Designing a small binder for a strand edge of LptA

An exposed β-strand poses a chemical problem: its backbone needs hydrogen-bond partners, while the side chains around it mix greasy surfaces with charges. Here the strand belongs to LptA, the bacterial periplasmic lipopolysaccharide transport protein, and its partner is an 83-residue minibinder. All structures are computed, and every verdict on binding is a prediction from a modelled interface, not a measurement.

Target: MNAENMKKEVHFLGNVMIKQANNWLHGDKVIVYFDENNATNKYEAIGKVTFEFKKEKSFYKGSANKVTYFPVKSQYILTGKAVIDDQVNKRHVNGDEIVFDMLTGNANVKGSRKKPVKFIFDMENAK

Starting binder: DILEALKAKFPDEKIRLKIKLDLKTSGEIEVFIQIDDKDITEKLVDEIYEIVEKQVKKEYREFNKNLSVIVVISNKDIRRSSQ

Predicted starting complex, target first:
């Protein structure tokens, strides 16, 4: 028995935007995946994905070929030419994949020659 | 009524929506909106989100939860994958 036979998906095509509070994301296509209880499991945005995440003292802009969002975990996975730009601290992160946790501000980067980076939501920054 | 509020603001637009409410976890309402042949801009999305959030707070207040409002907006037909 294959678990994929239980999957449910809804595809959104064209110019697609997702907004939640002060966060938004654009993509060419969005797929919403539901688990066997019809609860939303994840969102998958594909194609020239761009986003802005804004929370209290932090402001991030970014892009990737694909962004996957897991709402229960508040986790984002950016895949393919992934970029996150910290607008407050003027910091730049890029790689093949970035795993970003909005609750902690941690970003784990793969396919970059730079060392792994931890973003901190406390935006008081000495020069 | 979310659809009625949207039609009042955008009377010349062809708007379809679907609402999904999930109260089992963190309390979410997902509003899937299609506006045919319209450029989806940040300004438009902000206007729509504000209307939706206001109506959600009115209509779903009886659930006595801090519902997370997620709006998905597209300008093409919504398609379902095989189940």
């Amino acid at each position: 028995m294959n678990a994929e036979n239980m999957k449910k998906e809804v595809h959104f095509l064209g110019n697609v935007m997702i907004k939640q509070a002060n966060n938004w994301l654009h993509g060419d296509k969005v797929i919403v995946y539901f688990d066997e209880n019809n609860a939303t499991n994840k969102y998958e945005a594909i194609g020239k994905v761009t986003f802005e995440f804004k929370k209290e003292k932090s402001f991030y802009k970014g892009s990737a070929n694909k962004v996957t969002y897991f709402p229960v975990k508040s986790q984002y996975i950016l895949t393919g030419k992934a970029v996150i730009d910290d607008q407050v601290n003027k910091r730049h992160v890029n790689g093949d994949e970035i795993v970003f946790d909005m609750l902690t501000g941690n970003a784990n980067v793969k396919g970059s020659r730079k060392k792994p980076v931890k973003f901190i939501f406390d935006m008081e920054n000495a020069k | 009524d979310i659809l009625e509020a949207l039609k009042a603001k955008f009377p010349d637009e062809k708007i379809r929506l679907k609402i999904k409410l999930d109260l089992k976890t963190s309390g979410e309402i997902e509003v899937f909106i299609q506006i045919d042949d319209k450029d989806i801009t940040e300004k438009l999305v902000d206007e729509i989100y504000e209307i939706v959030e206001k109506q959600v707070k009115k209509e779903y207040r009886e659930f006595n939860k801090n519902l997370s409002v997620i709006v998905v907006i597209s300008n093409k037909d919504i398609r379902r994958s095989s189940q």

The binder's third and fourth strands pair with the target's backbone between E9 and K19, while its second helix lies against target residues M17 to A21. Each step makes substitutions in the template, meaning the best binder so far, and is judged against it.

Step 1. Y49L is predicted to diminish binding. In the second helix, Y49 rests against the target's K19, Q20 and A21 and hydrogen-bonds to the A21 backbone. Leucine offers neither a broad ring nor a hydroxyl, a plausible cost, although the variant cannot be docked reliably enough to tell.

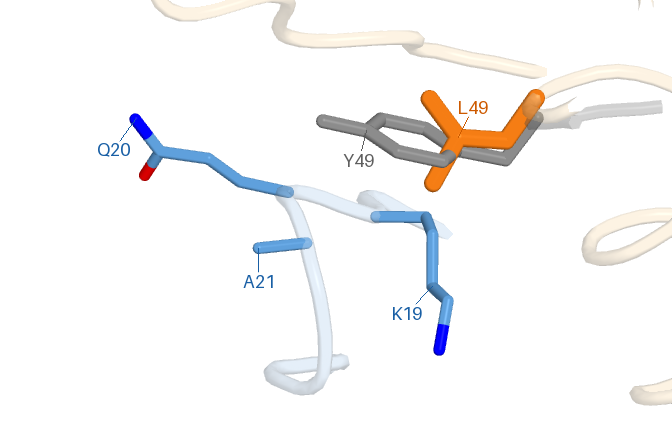
Y49L beside target K19, Q20 and A21, with the old side chain gray, the new one orange and the target's residues blue. Each close-up shows one of several predicted models, with close polar atoms joined by dashes; the discussion ignores those that don't recur across predictions.

Step 2. I70L is predicted to be tolerated. This third-strand position keeps its contact with the target's Q20 and now also reaches I18 and Y43. The two aliphatic shapes seem to serve about equally, and the template retains isoleucine.

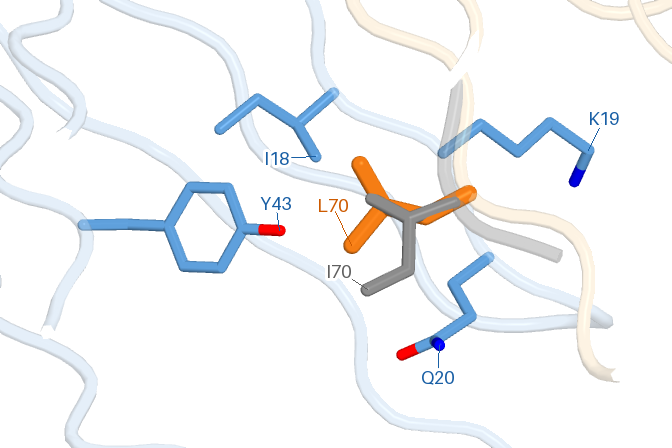
I70L with target I18, K19, Q20 and Y43.

Step 3. Q83N leaves predicted binding about the same and is not adopted. Neither amide, at the binder's very end, makes lasting contact with the target.

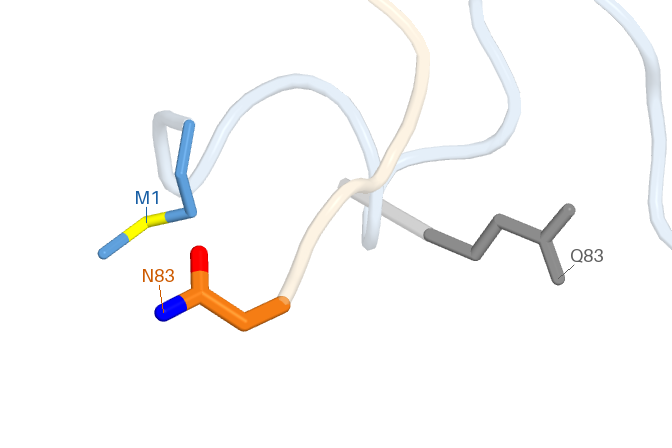
Q83N near target M1, with the old binder laid onto the new pose.

Step 4. T41L, Y49F and I73V together give a poorer predicted binder, with no dependable pose. In the template, loop residue T41 grazes the target's M17, and I73 pairs with M17 through its backbone. Phenylalanine removes the hydroxyl that Y49 can offer the target's A21, but the loss cannot be assigned to any one substitution.

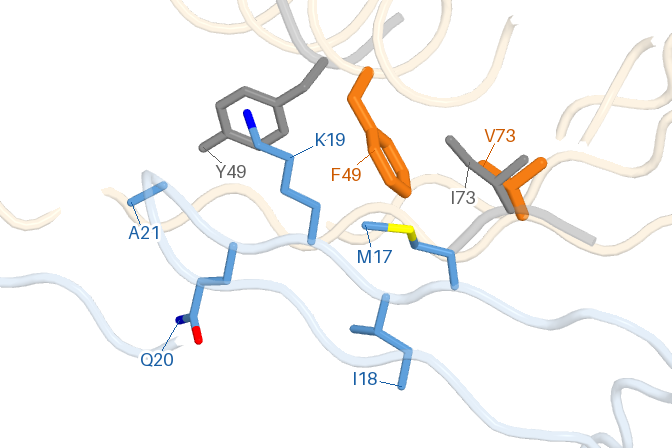
Y49F and I73V with target residues M17 to A21.

Step 5. With D22W, predicted binding holds level. The first-strand aspartate only brushes the target's A39 and T40, and tryptophan finds no steady partner. Binder L23 gains contact with A39, while binder K20 loses its hold on target F34 and N38. The template stays.

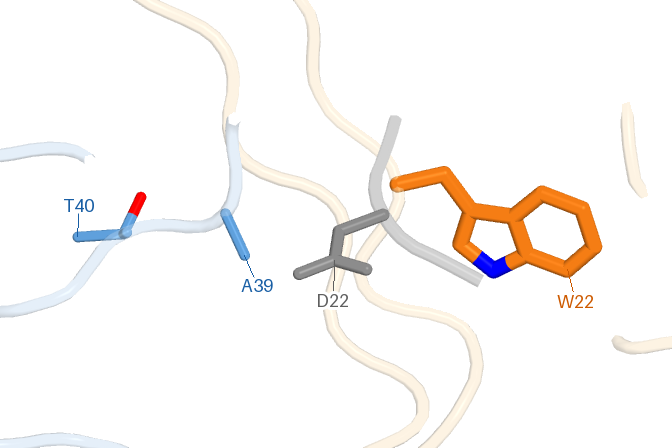
D22W near target A39 and T40.

Step 6. R80Y is predicted to boost binding. Arginine in the fourth strand hardly reaches the target's E9 and V10, whereas tyrosine settles against V10. An aromatic face probably covers that nonpolar side chain better than a flexible, charged one. Binder F32 also gains contact with target F34, though binder S81 stops packing against E9. R80Y enters the template.

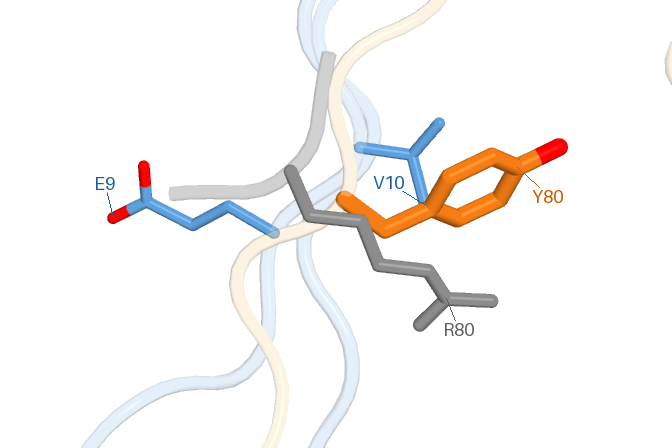
R80Y with target E9 and V10.

Step 7. D46S makes little difference to predicted binding. The helical aspartate forms a salt bridge with the target's K19, which serine merely skims. The bridge appears dispensable, perhaps because water competes for surface charges, but D46 remains in the template.

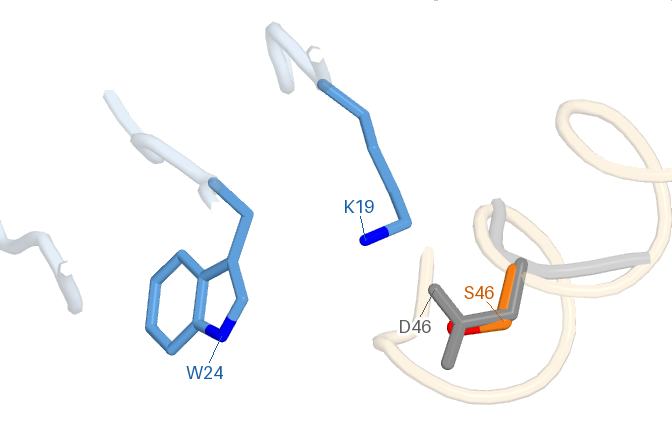
D46S with target K19 and W24.

Step 8. Q83H is predicted to be neutral and is set aside. Glutamine has no steady partner, and histidine makes only glancing contact with the target's M6 and K7, apparently too little to matter.

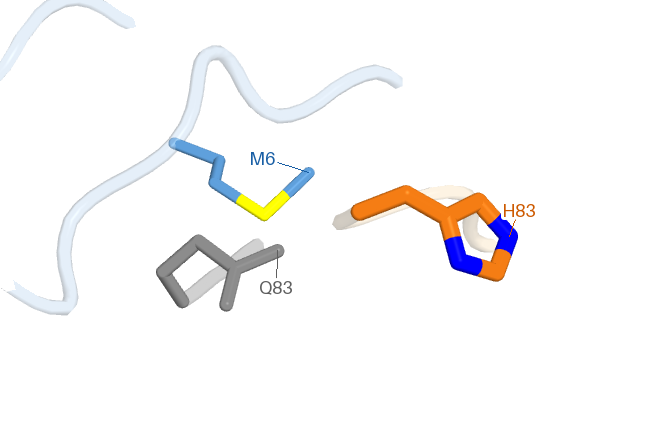
Q83H near target M6, with the old binder laid onto the new pose.

Step 9. The combination I78Y, R79E and S81F is predicted to bind about as well as the template, which stands. Y78 adds target V10 to the existing F12 contact, and E79 preserves backbone pairing with target H11. F81 lies against target E9 and H11 and extends the pairing to K8. These added contacts bring no net gain, for reasons the model leaves unclear.

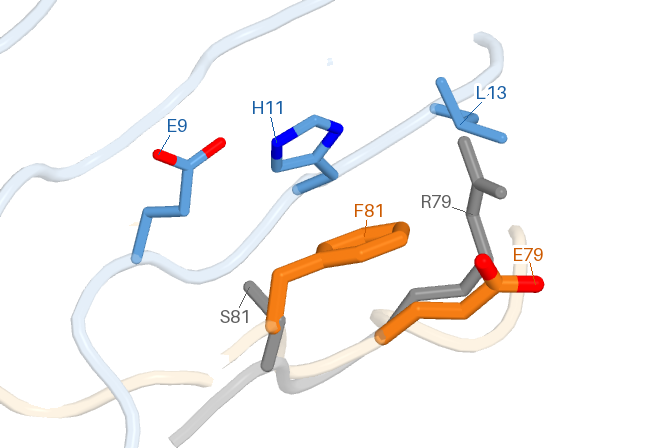
S81F and R79E with target E9, H11 and L13.

Step 10. D77F is predicted to bind more tightly and becomes the template. The fourth-strand aspartate scarcely meets the target's H11 and L13, while phenylalanine packs against target F12, taking over from binder I78. The strand pairing shifts too: I78 replaces R79 as the backbone partner of target H11, and binder K76 pairs with target L13. Both the aromatic contact and the new register may contribute.

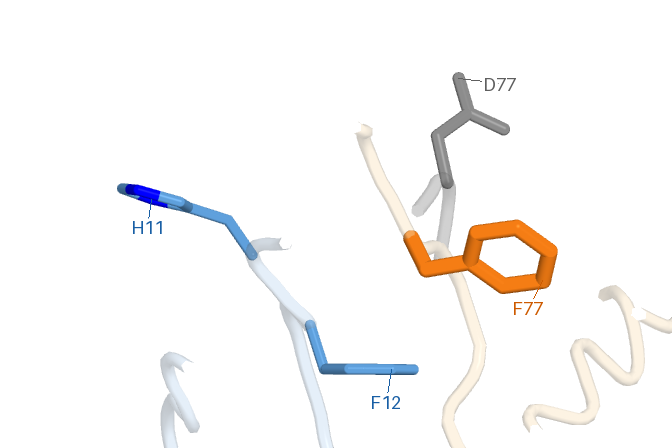
D77F with target H11 and F12.

Step 11. S74Y is predicted to be severely damaging. The third-strand serine sits against the target's F12 and V16. Tyrosine touches the same residues, but binder V72 loses contact with F12, and binder F32 with target F34. The ring probably crowds a tight space and displaces its neighbours.

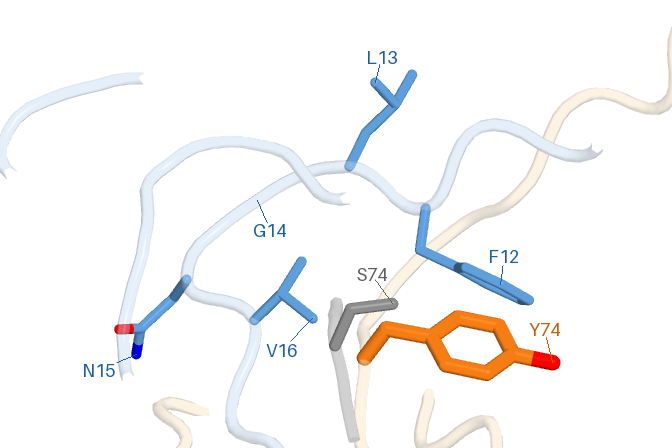
S74Y with target residues F12 to V16.

Step 12. F32I makes a far poorer predicted binder. From the second strand, phenylalanine spans the target's F12 and F34, whereas isoleucine reaches only F12. Hydrogen bonds from binder K20 to target N38 and binder E30 to target T40 also disappear, suggesting that the ring helps seat this whole side of the sheet.

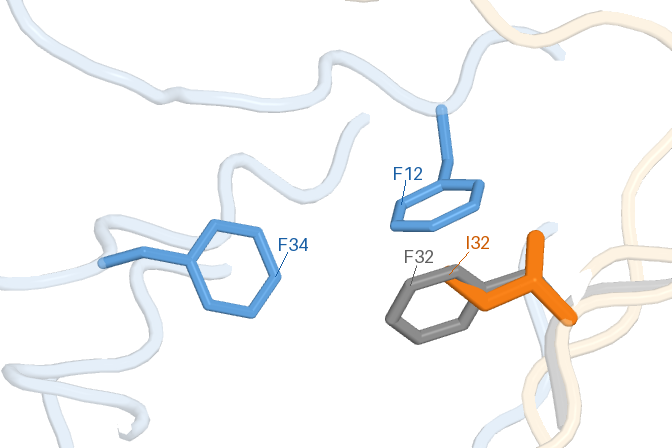
F32I with target F12 and F34.

Step 13. L21P, N75P and Q83N are jointly predicted to be advantageous, and all are carried forward. Loop residue N75 only skirts target L13 to N15, while proline nestles against G14 and N15 and may stiffen the turn. Neither P21 nor N83 has a steady target contact. Elsewhere, binder D22 meets target A39, F32 reaches target V10, and D37 hydrogen-bonds to target N15, while binder I40 and E42 lose contact with target M17 and W24, respectively. Q83N alone was neutral earlier, which points toward the prolines without separating them.

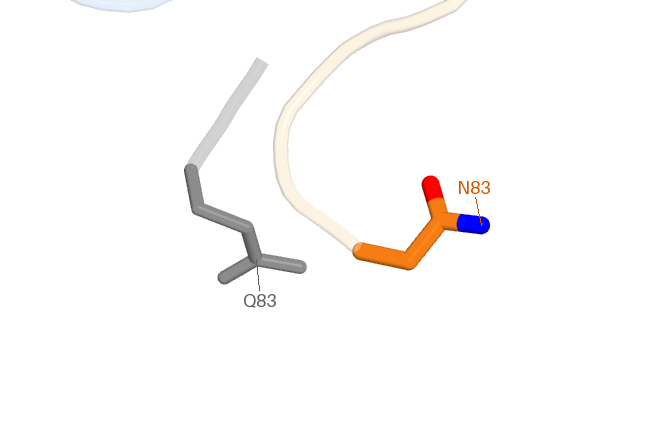
Q83N, with the old binder laid onto the new pose and no target residue close enough to be drawn.

Step 14. Predicted binding is essentially unchanged by R79N. Arginine now lies near the target's K8, a like charge, and asparagine removes that pairing while lightly touching target E9 and V10. Any repulsion seems minor, and R79 stays.

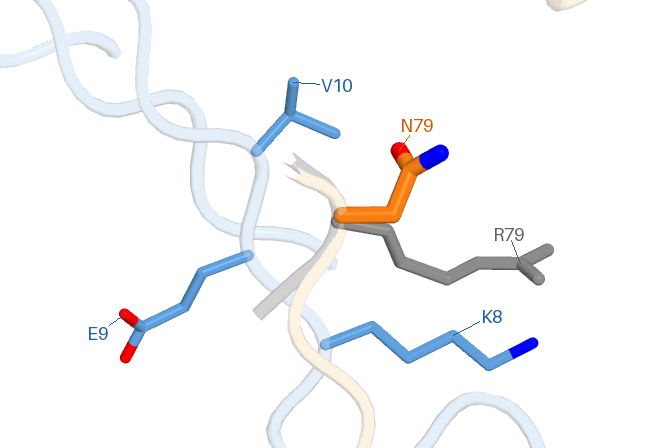
R79N with target K8, E9 and V10.

Step 15. Y49E is predicted to bind more weakly. Glutamate keeps a hydrogen bond to the target's A21 backbone and adds a salt bridge with K19, but gives up tyrosine's packing against Q20 and A21. Binder D22 also loses target A39. Taken with Y49L, this suggests that the ring's broad coverage is worth more than an added charge pair.

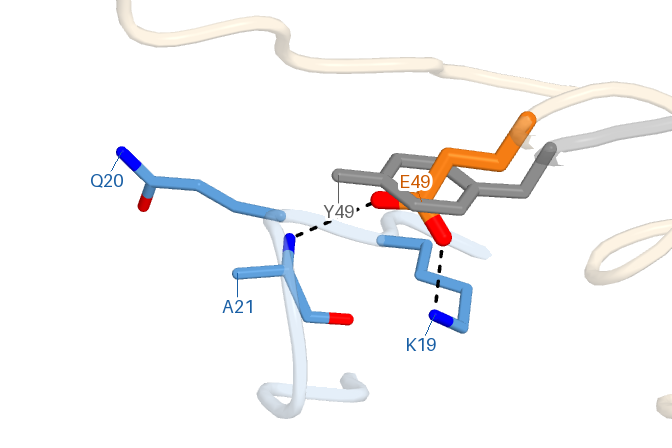
Y49E with target K19, Q20 and A21.

Step 16. S74M is predicted to diminish binding sharply. Serine fits against the target's F12 and V16, but the methionine variant has no trustworthy pose. Since a flexible chain and a rigid ring both fare badly here, size is the likely problem.

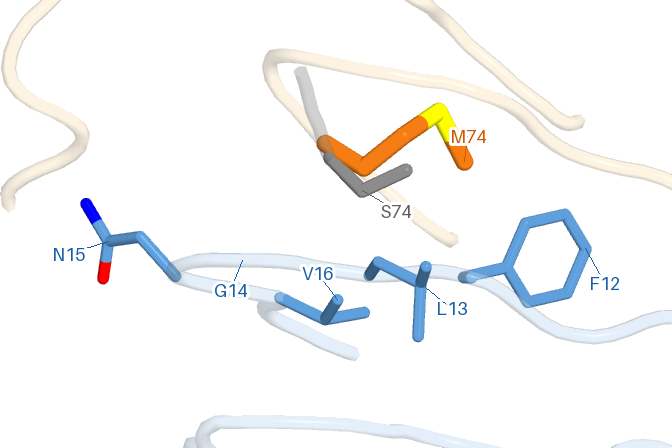
S74M with target residues F12 to V16.

Step 17. Together, D46Y, R79N and Y80D are predicted to bind much more weakly, and the model cannot place the variant with confidence. D46Y removes the charge that pairs with target K19. Y80D replaces a ring now resting on target E9 and H11 with an acid that E9 could repel. R79N alone was tolerated, so suspicion falls on the other substitutions, though neither is isolated.

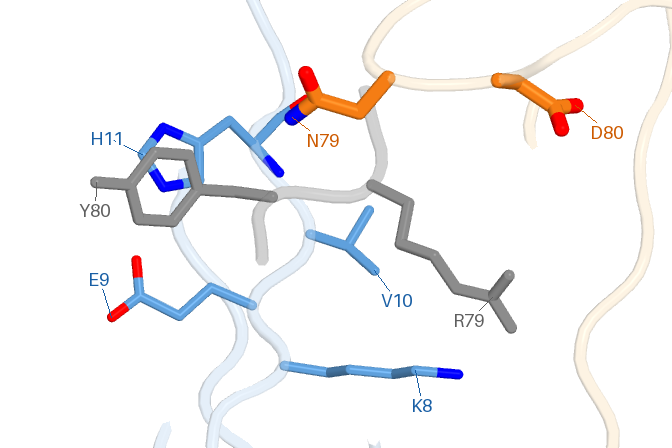
Y80D and R79N with target residues K8 to H11, the variant laid onto the earlier design's pose.

The best design is the template from step 13, carrying L21P, N75P, D77F, R80Y and Q83N. It is a far better predicted binder than the start, with a confidently modelled interface.

Final binder: DILEALKAKFPDEKIRLKIKPDLKTSGEIEVFIQIDDKDITEKLVDEIYEIVEKQVKKEYREFNKNLSVIVVISPKFIRYSSN

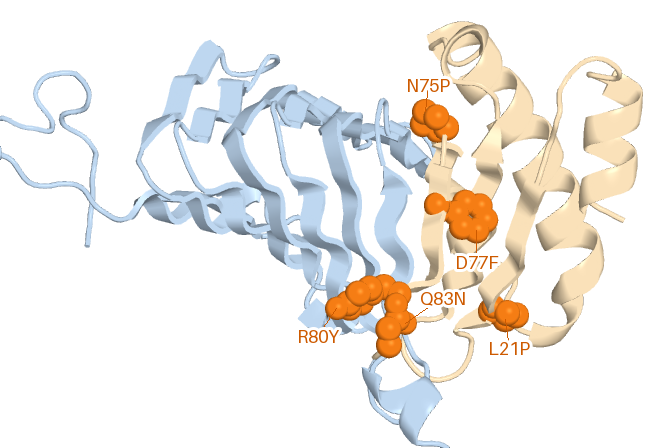
The final complex, with the target pale blue, the binder pale orange and side chains that differ from the start as orange spheres.

The predictions favor a binder that pairs along the target's strand edge, using the backbones of V71, I73, K76, I78 and Y80, and covers the adjoining surface with aromatic rings. Binder F32 and F77 cover target V10 and F12, with F32 also reaching F34. Binder Y49 lies across target K19 to A21, and Y80 against E9 and H11. Position 74 needs to stay small, position 70 accepts isoleucine or leucine, and prolines at 21 and 75 are favored as part of a combined change.

The charges at binder positions 46 and 79 and the identity of residue 83 appear to matter little. The models argue against adding bulk at 74, giving up the rings at 32 or 49, or assuming that an extra contact or salt bridge will improve the fit.